The target is a malectin domain-containing protein from Streblomastix strix.

Target sequence: MNKFIHSGTHDHTTIAFNPEIRKGVYRFEVTFQHATFDYSIGIADTTVQFAPGKEPENRLYHSKTVRYFRNGTFDHLTDNIVLGNATFNKDGMRVSAEVDMLKIPRKVTFFVDGVEQPNYVIGIPSAVRFWVHIDHPNSSFTVVNFQHLKKPLAKHPPGSRALEYGKEWRRF

Starting minibinder sequence: MLGEYKFEVTINGKEFTVVARYEPEPDPDDPNYALVAAKATIPVPDADDPDETTDYTFEIVARIRLN

Here is the predicted structure of the unmutated complex.
């Protein structure tokens, strides 16, 4: 199986995926291999044009991205990070994002090894793209699912925290 | 000099091979680096109607060191 492999040196590589998600429920799931330093997944407003060598949370467009980073942290809009979600810092761990456009507010929920994560984001844009980010030579990732679902898998059980897109998130 | 990203993805339960070729452009700010913008599109049959397809596009943006 061929993987997407980072080439060259320590510098940011971002891969954005179409189709844009505008309706329905979609699941996007990846695994990382030999990944070190920075790697993450997330969503972006469809107006974002990622810049070569820039991280996906760069000040140029951080107001329009949601990033789930390998150490379990969440960020959007500011340098503040939110803790509480699981890490995905071992090879072969499955991390996924589920975008639900069927319900108001529109939302994205994350899963690690099939386990729903407590921090999720509401009020996301009416159209988004999934993306993957790696930055270290020989780091790679595999897209193991990009899939339309008939209904959301997210349950948002007690203890889940809805973070608002477009608002500053408090550090915890 | 031409480069290539070749990798497999699973979409709607089916595996596809993606090949994105690019010609690196020198970074105007640092000649030791090149900028990469690569794009590949694959037609994927719809789960509900195999006579219809949806284009899945992979847009790759990177900065690479030339040595």
């Amino acid at each position: 199986m061929n993987k997407f492999i980072h080439s060259g040196t320590h510098d940011h590589t971002t891969i954005a995926f179409n189709p844009e998600i505008r309706k329905g429920v979609y699941r996007f799931e990846v695994t990382f291999q030999h990944a070190t330093f920075d790697y993450s997944i997330g969503i972006a407003d469809t107006t974002v044009q990622f810049a070569p060598g820039k991280e996906p949370e760069n000040r140029l467009y951080h107001s329009k991205t949601v990033r789930y980073f390998r150490n379990g942290t969440f960020d959007h809009l500011t340098d503040n990070i939110v803790l509480g979600n699981a890490t995905f810092n071992k090879d072969g761990m499955r991390v996924s994002a589920e975008v639900d456009m069927l319900k108001i507010p529109r939302k994205v929920t994350f899963f690690v090894d099939g386990v729903e994560q407590p921090n999720y984001v509401i009020g996301i844009p009416s159209a988004v793209r999934f993306w993957v980010h790696i930055d270290h030579p020989n780091s790679s990732f595999t897209v193991v699912n990009f899939q339309h679902l008939k209904k959301p898998l997210a349950k948002h059980p007690p203890g889940s925290r809805a973070l608002e897109y477009g608002k500053e998130w408090r550090r915890f | 000099m031409l480069g290539e990203y070749k990798f497999e993805v699973t979409i709607n339960g089916k595996e596809f091979t993606v090949v994105a070729r690019y010609e690196p452009e020198p970074d105007p700010d640092d000649p030791n680096y090149a900028l990469v913008a690569a794009k590949a599109t694959i037609p994927v049959p719809d789960a509900d109607d195999p006579d219809e397809t949806t284009d899945y596009t992979f847009e790759i943006v990177a900065r690479i060191r030339l040595n």

All structures and effects described here are computed predictions about the binding interface, not measurements.

The first candidate makes the change Y56→R in binder strand 4, and predicted binding is greatly reduced. The tyrosine rests against P19 and F146 of the target, whereas the arginine variant cannot be placed with confidence. A flexible, charged side chain is probably a poor substitute for an aromatic ring beside these nonpolar residues. The starting sequence remains the working design.

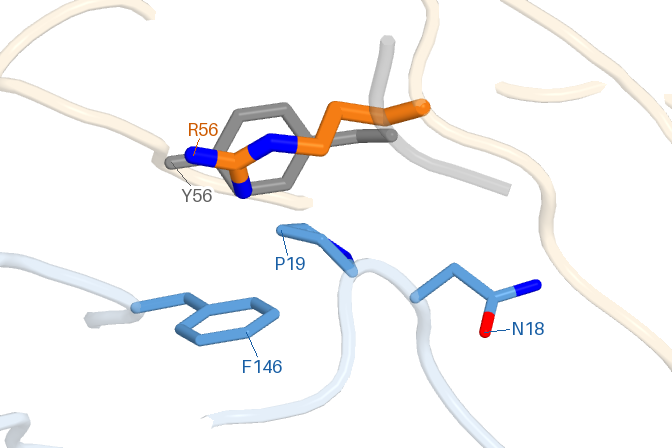
Binder change Y56→R, with the old side chain in gray, the new one in orange, and target residues N18, P19 and F146 in blue. Here and below, any dashes link polar atoms that lie close in one sampled model; the discussion ignores those that don't recur across predictions.

With E59→T, further along strand 4, the modelled interaction gets weaker. Glutamate forms a salt bridge with target R129 and a hydrogen bond to target N18. Threonine keeps only the backbone hydrogen bond with target A16, presumably because it is too short to reach the other partners and has no charge.

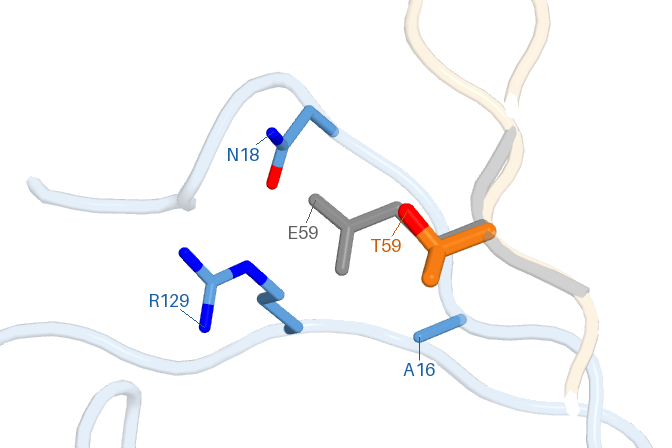
E59→T beside target residues A16, N18 and R129.

The predicted effect of R63→Y, on the same strand, is negative. Arginine lies against target D11 and G53 and forms a salt bridge with D11. The tyrosine variant has no reliable predicted placement, but losing that charge pair is a plausible cause.

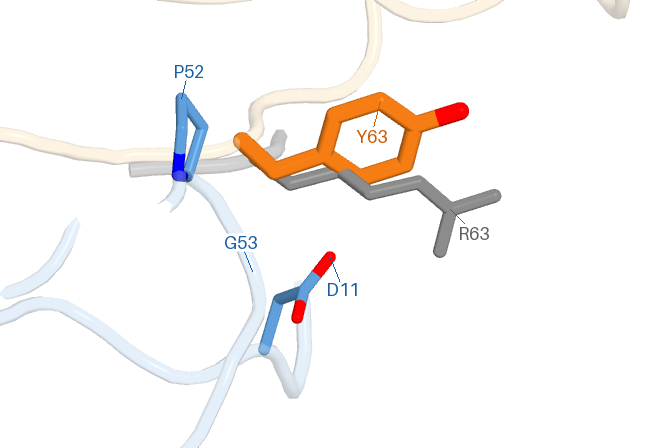
R63→Y with the target's D11, P52 and G53.

Changing F58→T in strand 4 reduces predicted binding. Both side chains touch target F17, and binder F7 now touches it too, while binder T57 stops packing against target N18. A small threonine likely covers the target's aromatic ring less well than phenylalanine does.

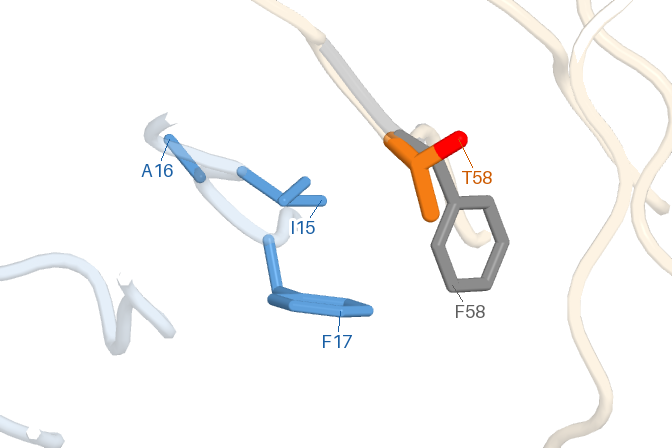
F58→T near target residues I15, A16 and F17.

The next candidate carries F58→K, and the modelled interaction becomes much weaker. The ring that met target F17 is gone, and no dependable bound arrangement emerges. Lysine may fare worse than threonine because a charge is costly to bury against a nonpolar surface.

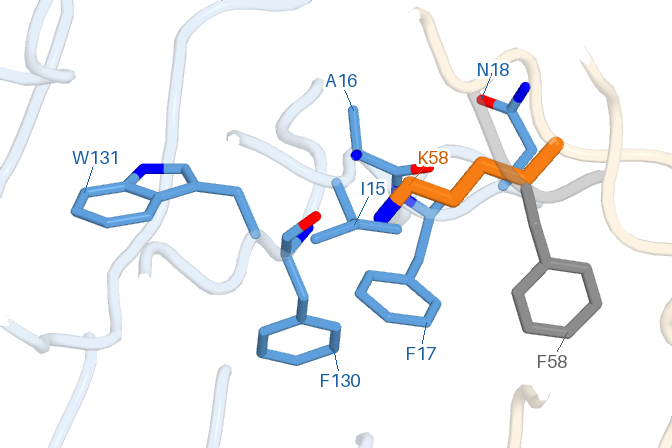
F58→K laid onto the working design's pose, with target residues including I15, F17, F130 and W131.

With the opposite charge, F58→E, predicted binding is also sharply reduced. Again the aromatic partner of target F17 is removed and the binder's position is uncertain. Since both charges do so poorly, the position appears to need hydrophobic bulk.

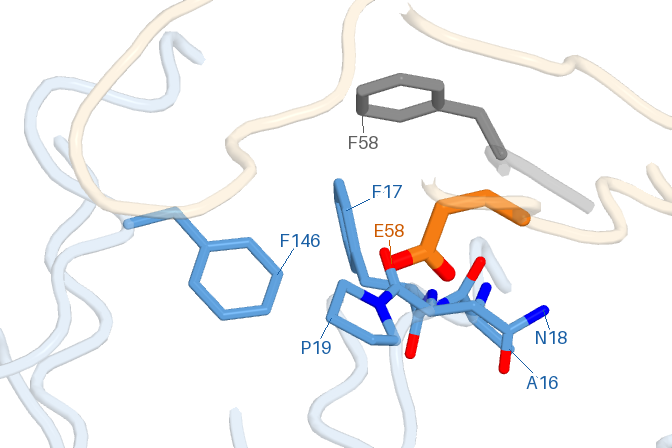
F58→E laid onto the working design's pose, with target residues including F17, P19 and F146.

A62→P, in strand 4, has a negative predicted effect. Alanine sits against target T13, while the proline variant finds no well-defined position on the target. Proline lacks a backbone NH and restricts backbone angles, so it may distort a strand that pairs directly with the target.

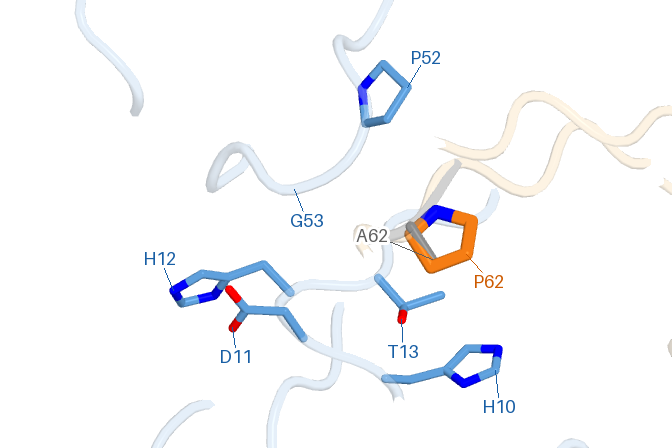
A62→P among target residues including D11, H12 and T13.

In binder strand 1, Y5→I weakens the modelled interaction. The tyrosine has no consistent contact with the target in the working design, and the variant's placement is unreliable, so the contacts do not explain this result.

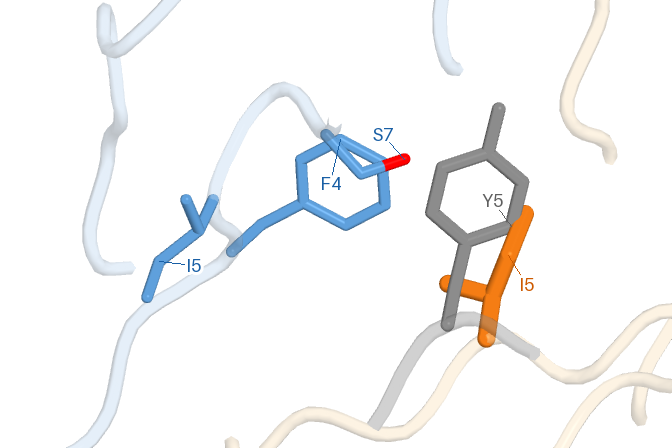
Y5→I alongside the target's F4, I5 and S7.

In binder strand 4, I64→L improves predicted binding. Isoleucine makes no lasting contact with the target, but leucine reaches target G8, and the neighbouring binder R65 gains a backbone hydrogen bond with target T9. Leucine branches further from the backbone, which may let this end of the strand settle closer and extend its pairing. L64 enters the working design.

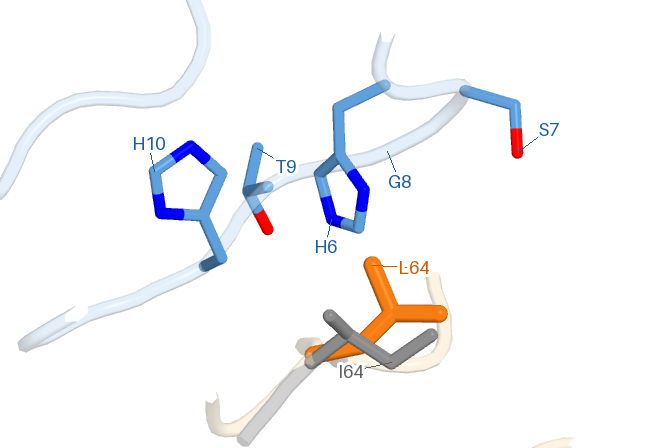
I64→L with target residues H6, S7, G8, T9 and H10.

Made on this new working design, V61→T reduces predicted binding. Valine, in strand 4, nestles against target F50, A51 and P52. Threonine keeps the backbone pairing with target T14 and adds a hydrogen bond to that backbone, but of the nonpolar patch it touches only P52. Elsewhere, binder E8 meets target N2 and binder F7 leaves target F141. The new polar bond apparently fails to repay the lost hydrophobic packing.

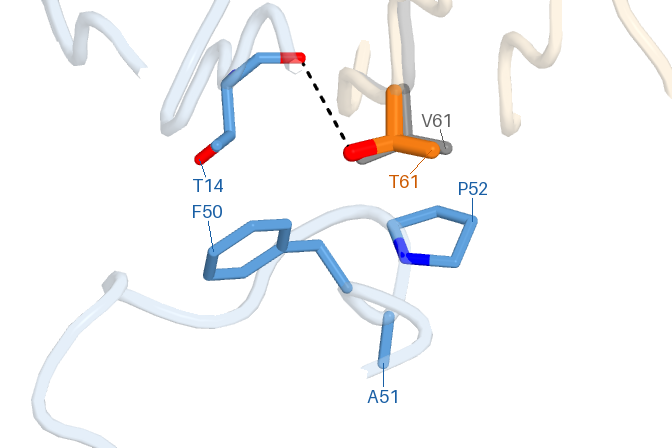
V61→T beside target T14, F50, A51 and P52.

The change A62→S makes the modelled interaction stronger. Serine retains alanine's contact with target T13 and adds a hydrogen bond to it, suggesting that a small hydroxyl suits this polar neighbour. Strand 1 also shifts its contacts: binder F7 trades target F141 for K3, and binder E8 touches target M1 and pairs with the backbone of target N2 instead of V143. Binder R63 loses a backbone hydrogen bond with target D11. S62 joins L64 in the working design.

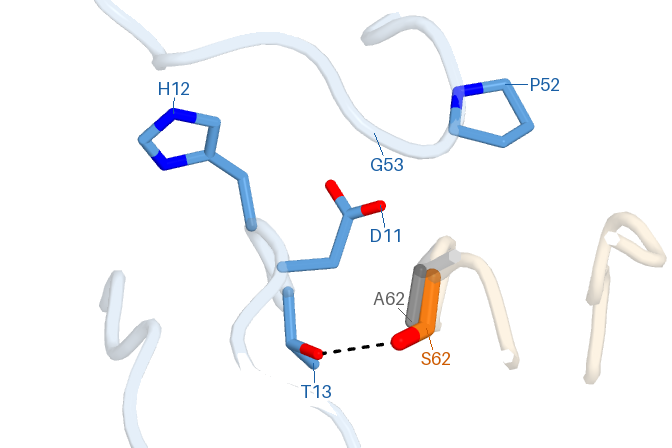
A62→S among target residues including D11, H12 and T13.

For I60→K, in strand 4, the predicted effect is strongly negative. Isoleucine fits against target F4 and I15, whereas the lysine variant yields no trustworthy arrangement. The likely problem is a charge directed into a hydrophobic patch.

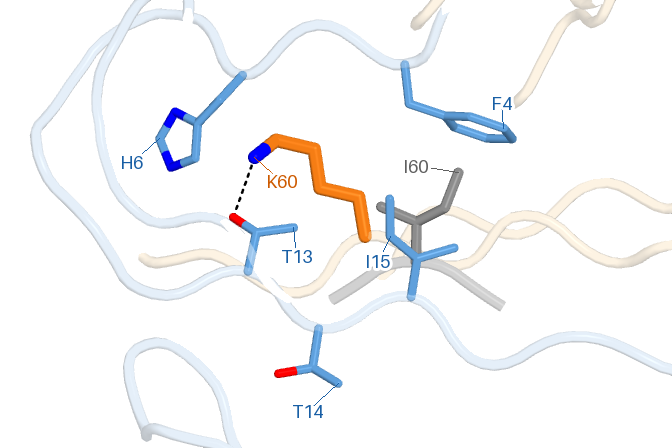
I60→K with target residues F4, H6, T13, T14 and I15.

E59→R greatly reduces predicted binding. The backbone bond with target A16 survives, but the links to target N18 and R129 disappear. Binder Y5 gains contact with target H10 and binder R63 regains its backbone bond with target D11, while binder R65 loses its bond to target T9. Repulsion between the new arginine and R129 probably compounds the loss of the salt bridge.

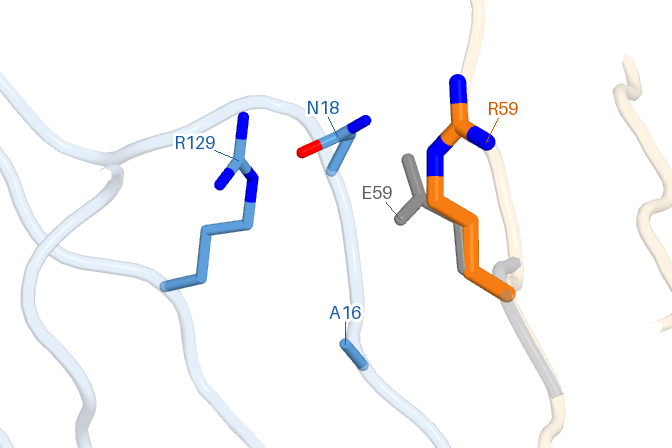
E59→R near the target's A16, N18 and R129.

After T10→H in binder strand 1, predicted binding is essentially unchanged. Either residue pairs with the backbone of target V143 and F146 and touches V144. Histidine adds a hydrogen bond to the V143 backbone, while binder E8 loses contact with target M1, and these differences may offset each other. The working design keeps T10.

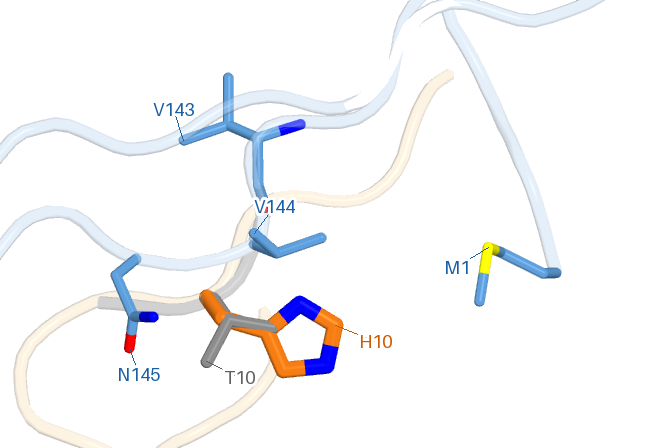
T10→H with target residues M1, V143, V144 and N145.

The modelled interaction gets weaker with V61→I. Isoleucine keeps the backbone bond with target T14 and still meets F50 and P52, but no longer packs against T14 or A51. Binder Y5 and F7 gain contacts, while binder E8 loses its hold on target M1 and its backbone pairing with N2, and binder R65 loses its bond to target T9. The extra carbon may nudge the binder out of a close fit, so size seems to matter here along with polarity.

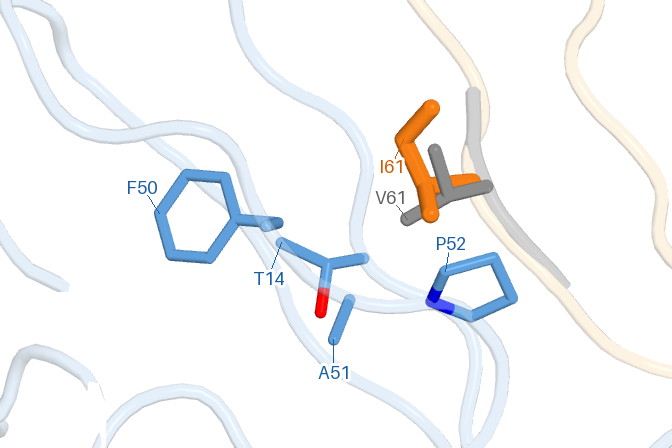
V61→I beside target T14, F50, A51 and P52.

E8→P, in strand 1, has a negative predicted effect. Glutamate touches target M1 and hydrogen-bonds to the backbone of target N2, whereas proline only rests against N2. Binder R63 picks up target G53, but binder R65 loses its bond to target T9. With neither a backbone NH nor a polar side chain, proline is probably unable to sustain the pairing with N2.

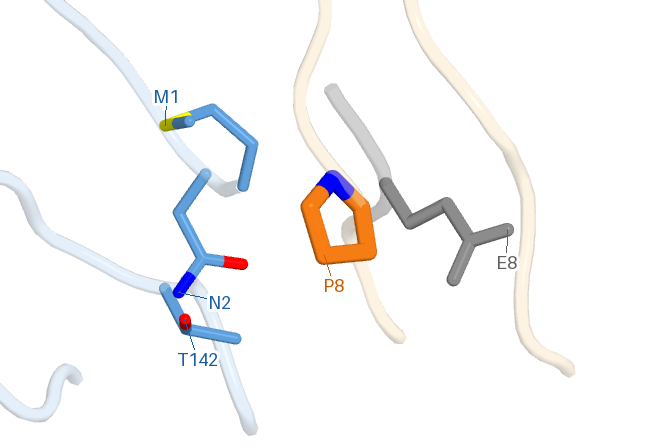
E8→P alongside target M1, N2 and T142.

With E59→V, predicted binding is reduced by a large margin. Valine preserves the backbone bond with target A16 but offers nothing to N18 or R129. New contacts with target H10 and D11 accompany the loss of those from binder E8 to target M1 and from binder R65 to target T9. Threonine, arginine and valine all forfeit glutamate's salt bridge and side-chain hydrogen bond, which points to that loss as the shared cause.

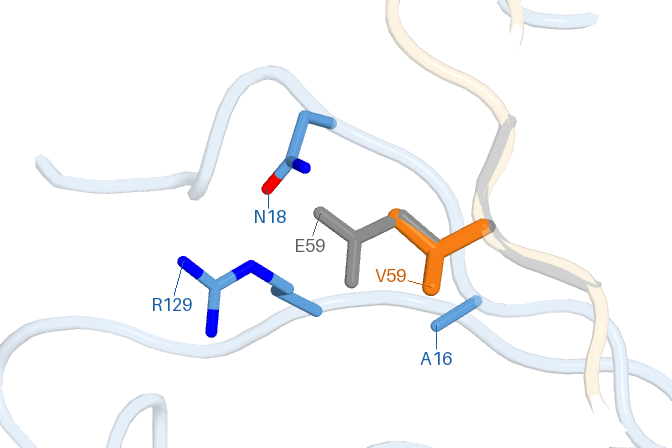
E59→V with target residues A16, N18 and R129.

With T10→V in the binder, predicted binding is improved. Valine maintains the backbone bonds with target V143 and F146 and the contact with V144, and it also reaches target M1. Replacing threonine's hydroxyl with a methyl group keeps the branched shape that suits a strand and probably matches these nonpolar neighbours better. V10 is carried forward.

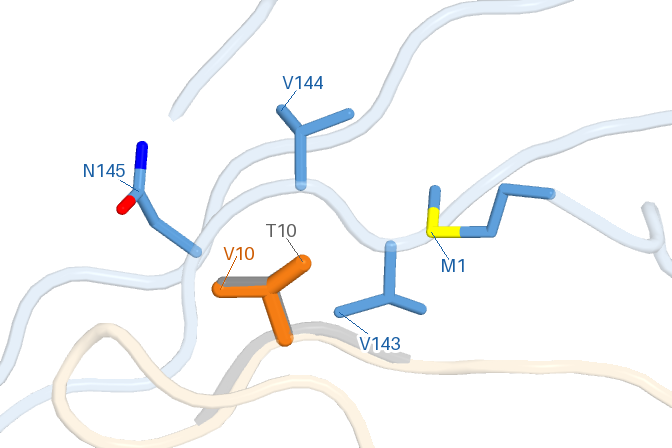
T10→V near target M1, V143, V144 and N145.

The best design overall combines I64→L, A62→S and T10→V. Its predicted binding is greatly improved over the start, and its interface is modelled with confidence.

Final sequence: MLGEYKFEVVINGKEFTVVARYEPEPDPDDPNYALVAAKATIPVPDADDPDETTDYTFEIVSRLRLN

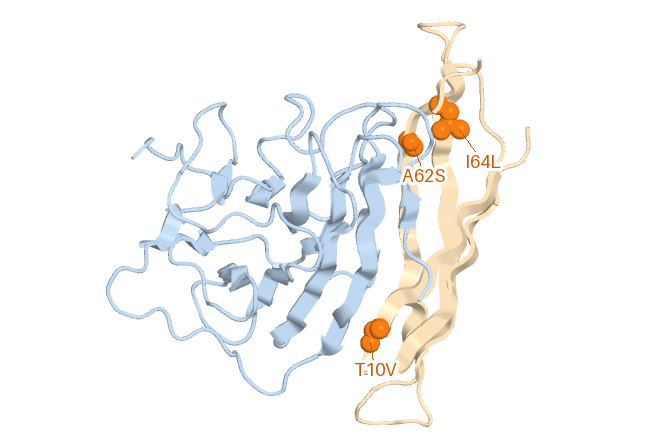
The final complex, with the target in pale blue, the binder in pale orange, and side chains that differ from the start as orange spheres.

Against this target, the predictions favor a binder that pairs backbone to backbone through two strands. Binder strand 4 bonds to target T14, A16 and N18 and extends to T9, while strand 1 and the following loop bond to target N2, V143 and F146.

On that framework, they favor aromatic residues at binder positions 56 and 58, facing target P19, F146 and F17, and a hydrophobic isoleucine at 60, facing target F4 and I15. Valine is preferred at binder position 61, against the target's F50 to P52 loop, and at 10, against target M1 and V144, while leucine at 64 reaches target G8. The polar positions call for matched partners: binder E59 for target R129 and N18, binder S62 for target T13, and binder R63 for target D11. Binder Y5, which touches target F4 in the final model, is preferred to isoleucine.

The predictions disfavor charges like those tried at binder positions 56, 58 and 60, the loss of either salt bridge, proline at 8 or 62, and a more polar or larger side chain in place of V61.